Side-chain swaps in a minibinder against 8-oxo-dGTP diphosphatase

The target was 8-oxo-dGTP diphosphatase from Gammaproteobacteria.

Target sequence: MIRLQVVAGILQKRTGEVLITERVDDGPFHGLWEFPGGKIRTDESIGDALARELFEEIGILPTATEHFIHLQHDYPDRQVEIDFFIVERWKNEPAGLEGQQMSWIDIAALDASMLLPANKPVIKALRQRYAGGAAGTNSYNPQQSGEINQP

Starting binder sequence: MIGEVSIRNPDEKDPLTEEEEKEVEAFLKKLEEEAEKSTDSPEEIMRKAAKAVARYMKKLKKKGILMVKDKDGKLVGMILANKDGKVVKAVLD

Computed backbone of the complex, before any changes:
């Protein structure tokens, strides 16, 4: 079984919107949206992979990031493990350097039908982190992060 | 205050050959040496590095991302150059 290690960035504005980008390849996911990211290479740290992929795809240098959630997703031909990072600060203005469209979207407006299958569980995790519970927990509640990775 | 530089080819379908990796290492070492000897500002050093990287990626006919770390290992700059010798994006922290 082929296993891919992937990193993705959830850029979040201080007003709360997160950045998603549209797949433009001709694959089965054409027209669906995702958090920008890509494969971690053999001799590459996860932090370098995150920075490289975000710079390549949207032209930013992440300067403050926080690990958010680790997810595993099985496709017919491979297993994908994705580490999602919240990117709280960055340099440069995001731009779709590979021709992809970008959208800043409220977490409440995210819908599972918009996203790649492996990204869909991020919606619930984001909602729990920022709207959380009856107490209205803030975005920095560590109790909410990593939910799927915890036994 | 540059501590380390590296280049990544963002096109995973066209990876560097072993010979190209050796050439890239030699190019990067020269770039580091020039930066260390320079009395230019960090911004000017990065501008010259961007031009050098762009010319080199044109020679290889590949895209490349220069990643620049300081002496503490912190990523402080990145340059994306395309196969036609143009700097597509650059950032310095």
């Amino acid at each position: 079984m082929i296993r891919l290690q992937v990193v993705a960035g959830i850029l979040q504005k201080r007003t709360g919107e997160v950045l998603i980008t549209e797949r433009v390849d001709d694959g089965p996911f054409h027209g669906l949206w995702e958090f920008p990211g890509g494969k971690i290479r053999t001799d590459e740290s996860i932090g370098d992979a995150l920075a490289r992929e975000l710079f390549e795809e949207i032209g930013i240098l992440p300067t403050a990031t926080e690990h958010f959630i680790h997810l595993q997703h099985d496709y017919p031909d491979r297993q994908v493990e994705i580490d999602f990072f919240i990117v709280e600060r960055w340099k440069n203005e995001p731009a779709g350097l590979e021709g992809q469209q970008m959208s800043w979207i409220d977490i409440a407006a995210l819908d599972a039908s918009m996203l790649l299958p492996a990204n869909k569980p991020v919606i619930k995790a984001l909602r729990q982190r920022y709207a959380g519970g009856a107490a209205g927990t803030n975005s920095y509640n560590p109790q909410q992060s990593g939910e799927i990775n915890q036994p | 205050m540059i501590g380390e530089v590296s280049i990544r080819n963002p096109d995973e379908k066209d990876p560097l050959t072993e010979e190209e990796e050796k050439e890239v290492e030699a190019f990067l070492k020269k770039l580091e040496e020039e930066a260390e000897k320079s009395t230019d500002s960090p911004e000017e050093i990065m501008r010259k590095a961007a031009k050098a990287v762009a010319r080199y990626m044109k020679k290889l006919k590949k895209k490349g991302i220069l990643m620049v770390k300081d002496k503490d290992g912190k990523l402080v700059g990145m340059i994306l150059a395309n196969k036609d010798g143009k700097v597509v994006k650059a950032v310095l922290d």

All structures and binding effects described here were predicted by computation, not measured in a laboratory.

For the p.Val91Ile mutant, the predicted strength of binding shrank. The binder's Val91, on its fourth strand, lay against Phe55, Leu61, Lys91 and Asn92 of the target. Isoleucine kept these neighbors and also reached Ile60, so lost contacts did not explain the decline. Valine may already have filled the available space.

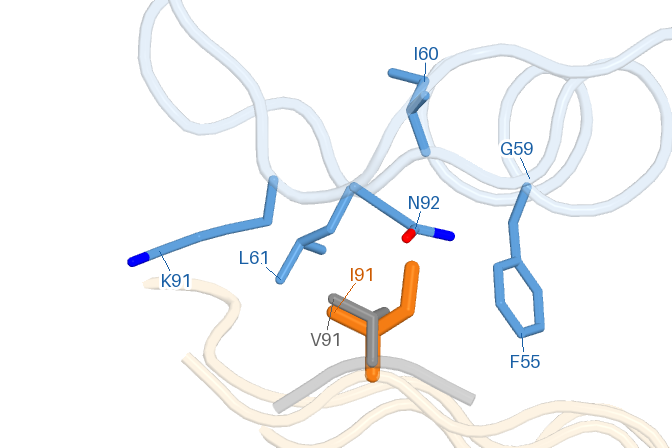
The p.Val91Ile swap beside target Phe55, Leu61, Lys91 and Asn92, with the old side chain gray, the new one orange and target residues blue. Here and below, any dashes link polar atoms that lie close in one sampled model; only those that persist from model to model count as bonds in the text.

Applied to the parent sequence, p.Arg8Phe was about neutral for predicted binding and was not kept. Arg8, on the binder's first strand, had hydrogen-bonded to the backbone of target Asp43 and rested against Arg52. Phenylalanine gave up that bond but touched both Glu44 and Arg52, while binder Glu12 lost its salt bridge to target Arg41. The ring's packing perhaps offset the polar losses.

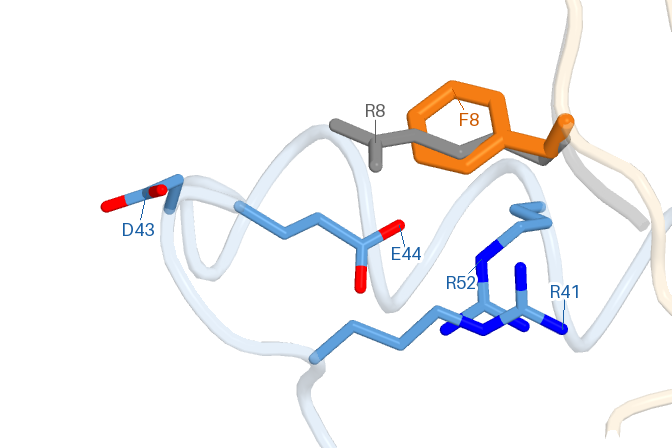
The p.Arg8Phe swap with target Arg41, Asp43, Glu44 and Arg52.

With p.Val91Trp, the binder was predicted to hold the target less tightly. Tryptophan still met target Phe55 and Leu61 but left Lys91 and Asn92, and binder Met78 lost touch with Leu61. A new salt bridge from binder Lys63 to target Glu56 did not compensate. As with isoleucine, extra bulk seemed to fit poorly here.

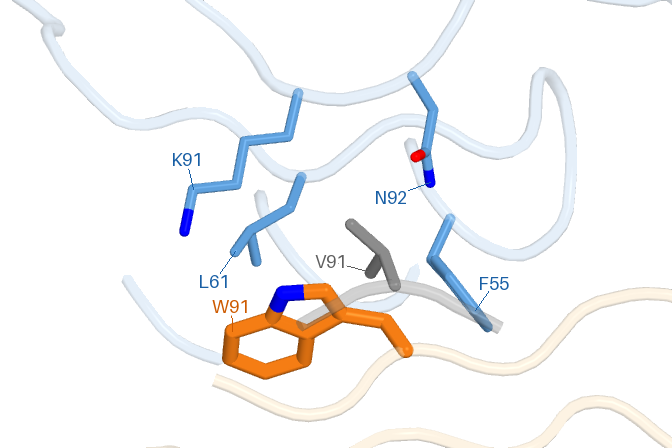
The p.Val91Trp swap with target Phe55, Leu61, Lys91 and Asn92.

According to the prediction, the p.Pro10Leu mutant bound better than the parent sequence, which it replaced. In this binder loop, proline had touched only target Glu56, whereas leucine also reached Arg52 on the same helix. Long charged side chains have nonpolar stems, and covering these probably helped, even though binder Lys89 lost contact with target Gly59.

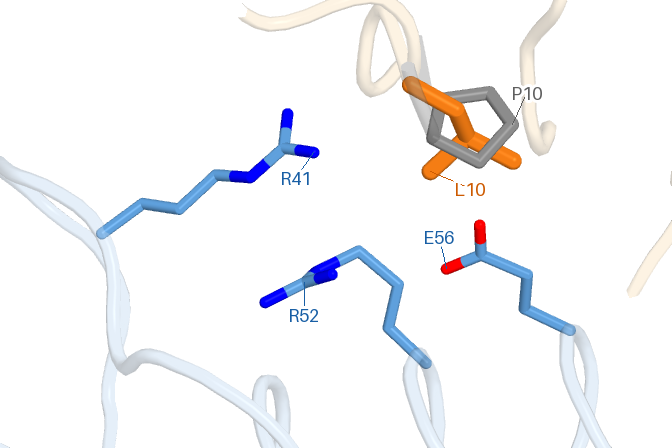
The p.Pro10Leu swap with target Arg41, Arg52 and Glu56.

Predicted affinity following p.Arg8Asn + p.Met78Gln fell far below that of the parent sequence. Asparagine stayed against target Arg52 but lacked the salt bridge to Glu44 that Arg8 made in this parent. On the binder's third strand, glutamine kept methionine's contacts with target Ala51, Phe55 and Leu61 and added a hydrogen bond to the Ala51 backbone. Placing an amide on this nonpolar patch may have been costly, but the two swaps could not be separated.

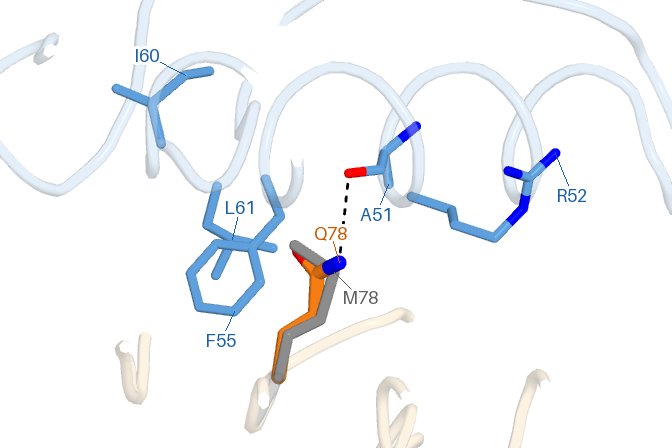
The p.Met78Gln swap with target Ala51, Arg52, Phe55, Ile60 and Leu61.

For the p.Lys61Gly mutant, computed binding persisted at about the same strength, and the swap was not retained. Neither lysine nor glycine in this binder loop made lasting contact with the target, consistent with a side chain that had little part in recognition.

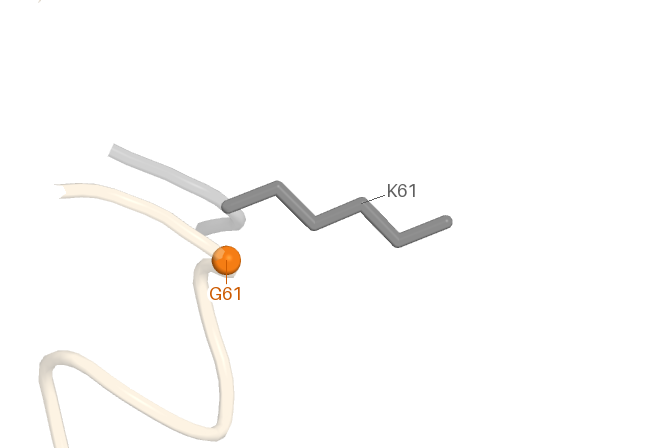
The p.Lys61Gly swap, with no target residue near enough to be drawn.

Applied to the parent sequence, p.Asp14Asn + p.Val88Ile favored binding in the model, and both swaps were carried forward. Neither binder position, 14 in a loop or 88 on the fourth strand, engaged the target steadily before or after. Binder Ile65 even lost contact with target Phe55. The contacts thus left the gain unexplained, and neither swap could be credited alone.

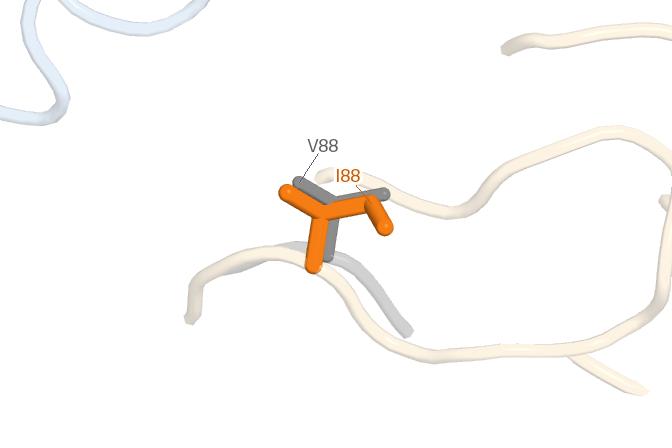
The p.Val88Ile swap, with no target residue within drawing range.

With p.Lys63His + p.Met67Arg, the binder was predicted to bind far less tightly. Its loop residue Lys63 had only grazed target Glu56 and Glu98, while Met67, on the second strand, lay against Asp48. The mutant could not be placed reliably on the target, so its contacts were unknown. Arginine might have been repelled by the nearby target Arg52, although histidine could also have contributed.

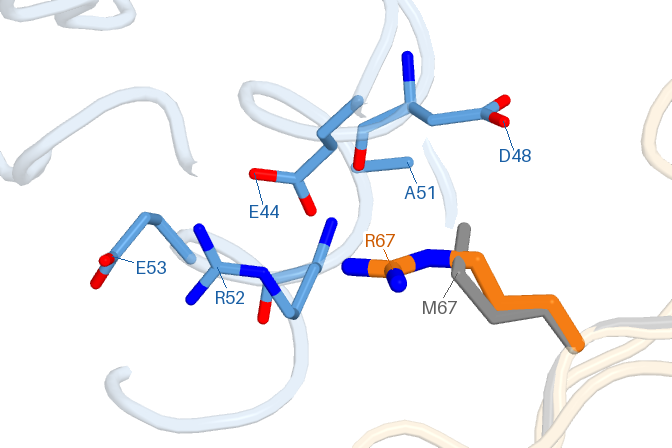
The p.Met67Arg swap, overlaid on the earlier design's pose, with target Glu44, Asp48, Ala51, Arg52 and Glu53.

According to the prediction, the p.Met78Ile mutant bound far worse than the parent sequence. Isoleucine still touched target Phe55 and Leu61 but no longer reached Ala51, and binder Ile65 exchanged contact with target Glu56 for Phe55. Hydrophobicity alone was evidently insufficient. Together with the glutamine mutant, this suggested a need for both the unbranched reach and the nonpolar character of methionine.

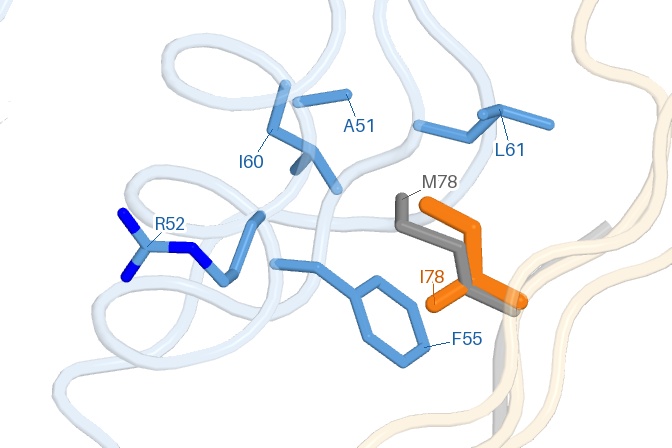
The p.Met78Ile swap with target Ala51, Arg52, Phe55, Ile60 and Leu61.

Computed affinity following p.Met67Lys decreased sharply relative to the parent sequence. Where methionine had simply leaned on target Asp48, lysine hydrogen-bonded to that residue's backbone and formed a salt bridge with Glu44. It also brought a positive charge close to target Arg52. Repulsion and the cost of stripping water from the charge plausibly outweighed the new bonds, a reading that also fitted the arginine mutant.

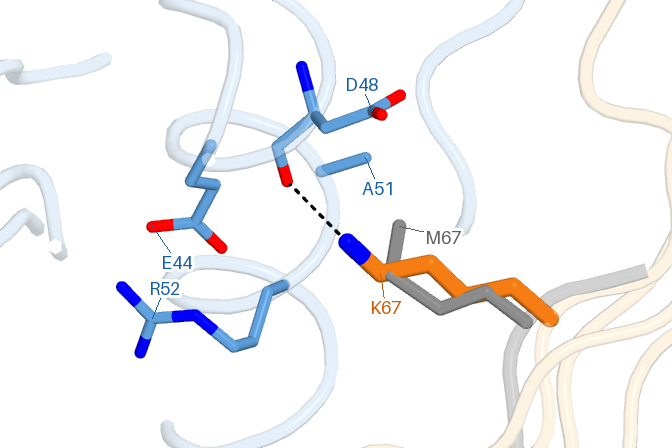
The p.Met67Lys swap with target Glu44, Asp48, Ala51 and Arg52.

For the p.Leu10Tyr mutant, the predicted strength of binding shrank greatly. Leucine had nestled against target Arg52 and Glu56, but tyrosine only brushed these and Arg41. Binder Arg8 also lost its hydrogen bond to the backbone of target Asp43. The large, rigid ring apparently could not settle where leucine had.

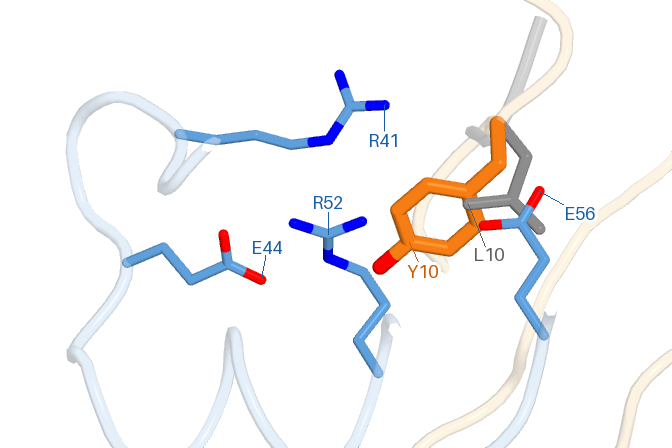
The p.Leu10Tyr swap with target Arg41, Glu44, Arg52 and Glu56.

Applied to the parent sequence, p.Leu75Glu strongly disfavored predicted binding. Leu75, in a binder loop, had made a hydrophobic contact with target Leu61, and with glutamate no dependable arrangement of the complex emerged. A carboxylate was probably a poor partner for that leucine, and target Asp48 nearby may have repelled it.

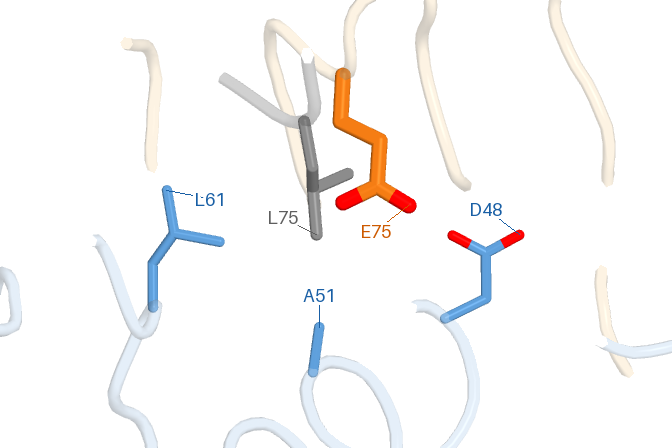
The p.Leu75Glu swap with target Asp48, Ala51 and Leu61.

With p.Met78Asp + p.Val91Trp, the binder appeared in the model to bind far less tightly, and its position on the target was uncertain. Both original residues had covered target Phe55 and Leu61. Tryptophan alone had been unfavorable in an earlier parent, and a short, charged aspartate lacked both apparent virtues of methionine. Each probably contributed, in unknown shares.

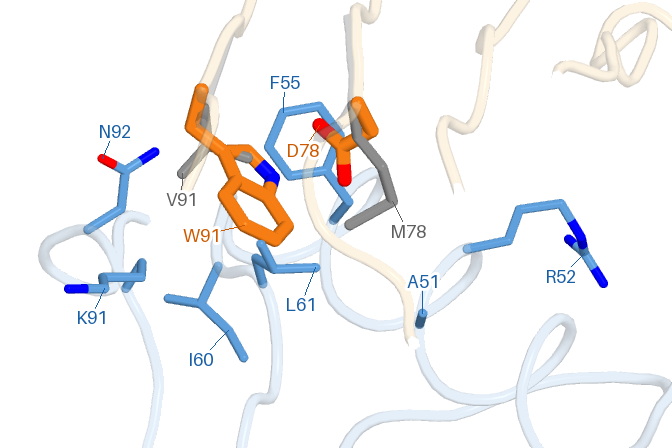
The p.Met78Asp + p.Val91Trp swaps, overlaid on the earlier design's pose, with target Ala51, Phe55, Leu61, Lys91 and Asn92.

According to the prediction, the p.Ile7Phe mutant bound better than the parent sequence and took its place. Neither residue at this first-strand position touched the target consistently. The adjacent Arg8, however, gained a salt bridge to target Asp48 while losing its hydrogen bond to Asp43 and its packing against Glu44. Binder Ile65 gained contact with target Phe55, and binder Glu12 lost its salt bridge to Arg41. The benefit was presumably indirect, perhaps a reseating of the binder's strands.

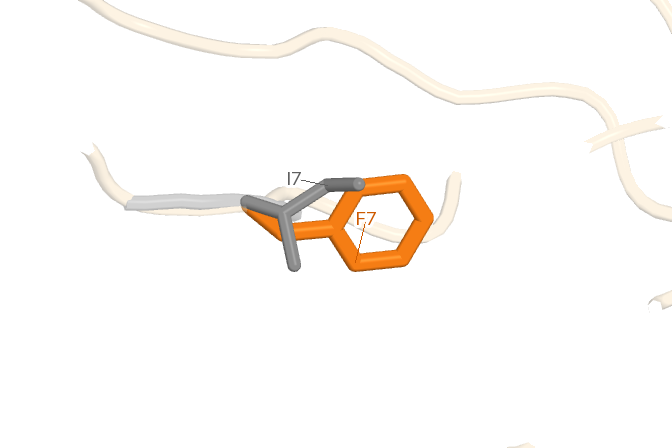
The p.Ile7Phe swap, with no target residue close enough to show.

Predicted affinity following p.Leu10Asn + p.Asp93Glu dropped steeply against the parent sequence. Asparagine hydrogen-bonded to target Arg41, Arg52 and Glu56 but lost leucine's packing against Arg52. At the binder's C-terminus, glutamate abandoned aspartate's salt bridge to target Lys91 and touched Thr63 instead. Binder Val91 also parted from target Lys91, while binder Lys63 paired with target Glu56. The new polar bonds did not make up for the losses, though neither swap could be singled out.

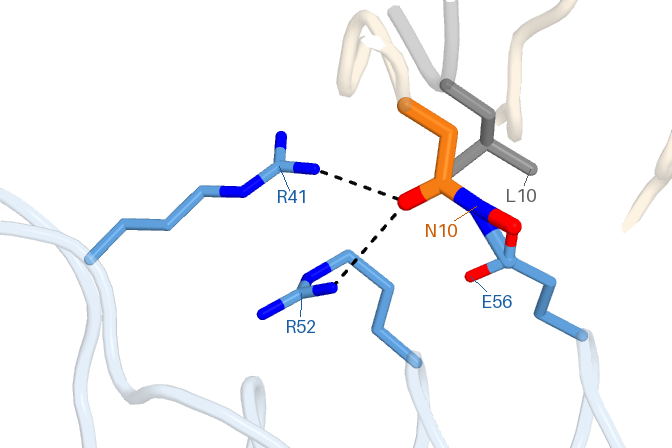
The p.Leu10Asn swap with target Arg41, Arg52 and Glu56.

The best design carried p.Ile7Phe + p.Pro10Leu + p.Asp14Asn + p.Val88Ile. It was predicted to bind far better than the starting binder, with a confidently modelled interface.

Final binder sequence: MIGEVSFRNLDEKNPLTEEEEKEVEAFLKKLEEEAEKSTDSPEEIMRKAAKAVARYMKKLKKKGILMVKDKDGKLVGMILANKDGKVIKAVLD

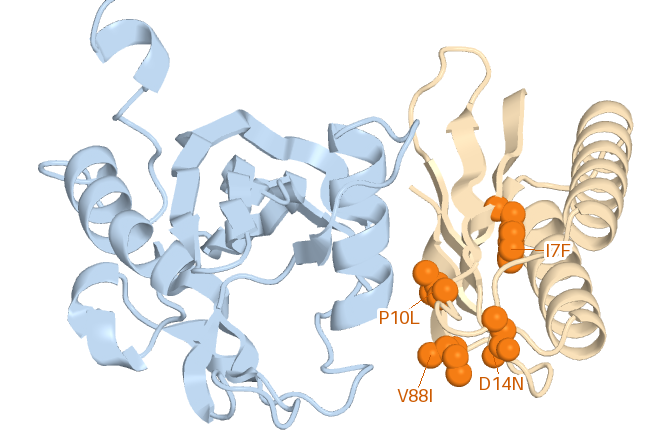
The final complex, with the target pale blue, the binder pale orange and side chains that differ from the start as orange spheres.

The predictions favored a closely fitted nonpolar cover over target Ala51, Phe55 and Leu61. On the binder, this meant unbranched methionine at 78, compact valine at 91 and leucine at 75, accompanied by Ile65, Leu80 and Lys89 against Phe55. Beside target Arg52, they favored uncharged, flexible side chains of moderate size: leucine at 10 and methionine at 67.

Polar contacts bordered this core. Binder Arg8 paired with target Glu44 and Asp48, Lys69 with Asp48, and Asp93 with Lys91, while the Asn9 backbone bonded to Arg41. Of these positions only 8 was changed alone, and it tolerated phenylalanine. Away from the contact surface, the predictions favored Phe7 and the combination of Asn14 with Ile88.

They argued against extra bulk at binder position 91, tyrosine at 10, isoleucine at 78, positive charge at 67 and negative charge at 75, and less directly against polar residues at 10 and 78. Mutants that traded a well-fitted nonpolar side chain for new hydrogen bonds or salt bridges were consistently predicted to bind worse.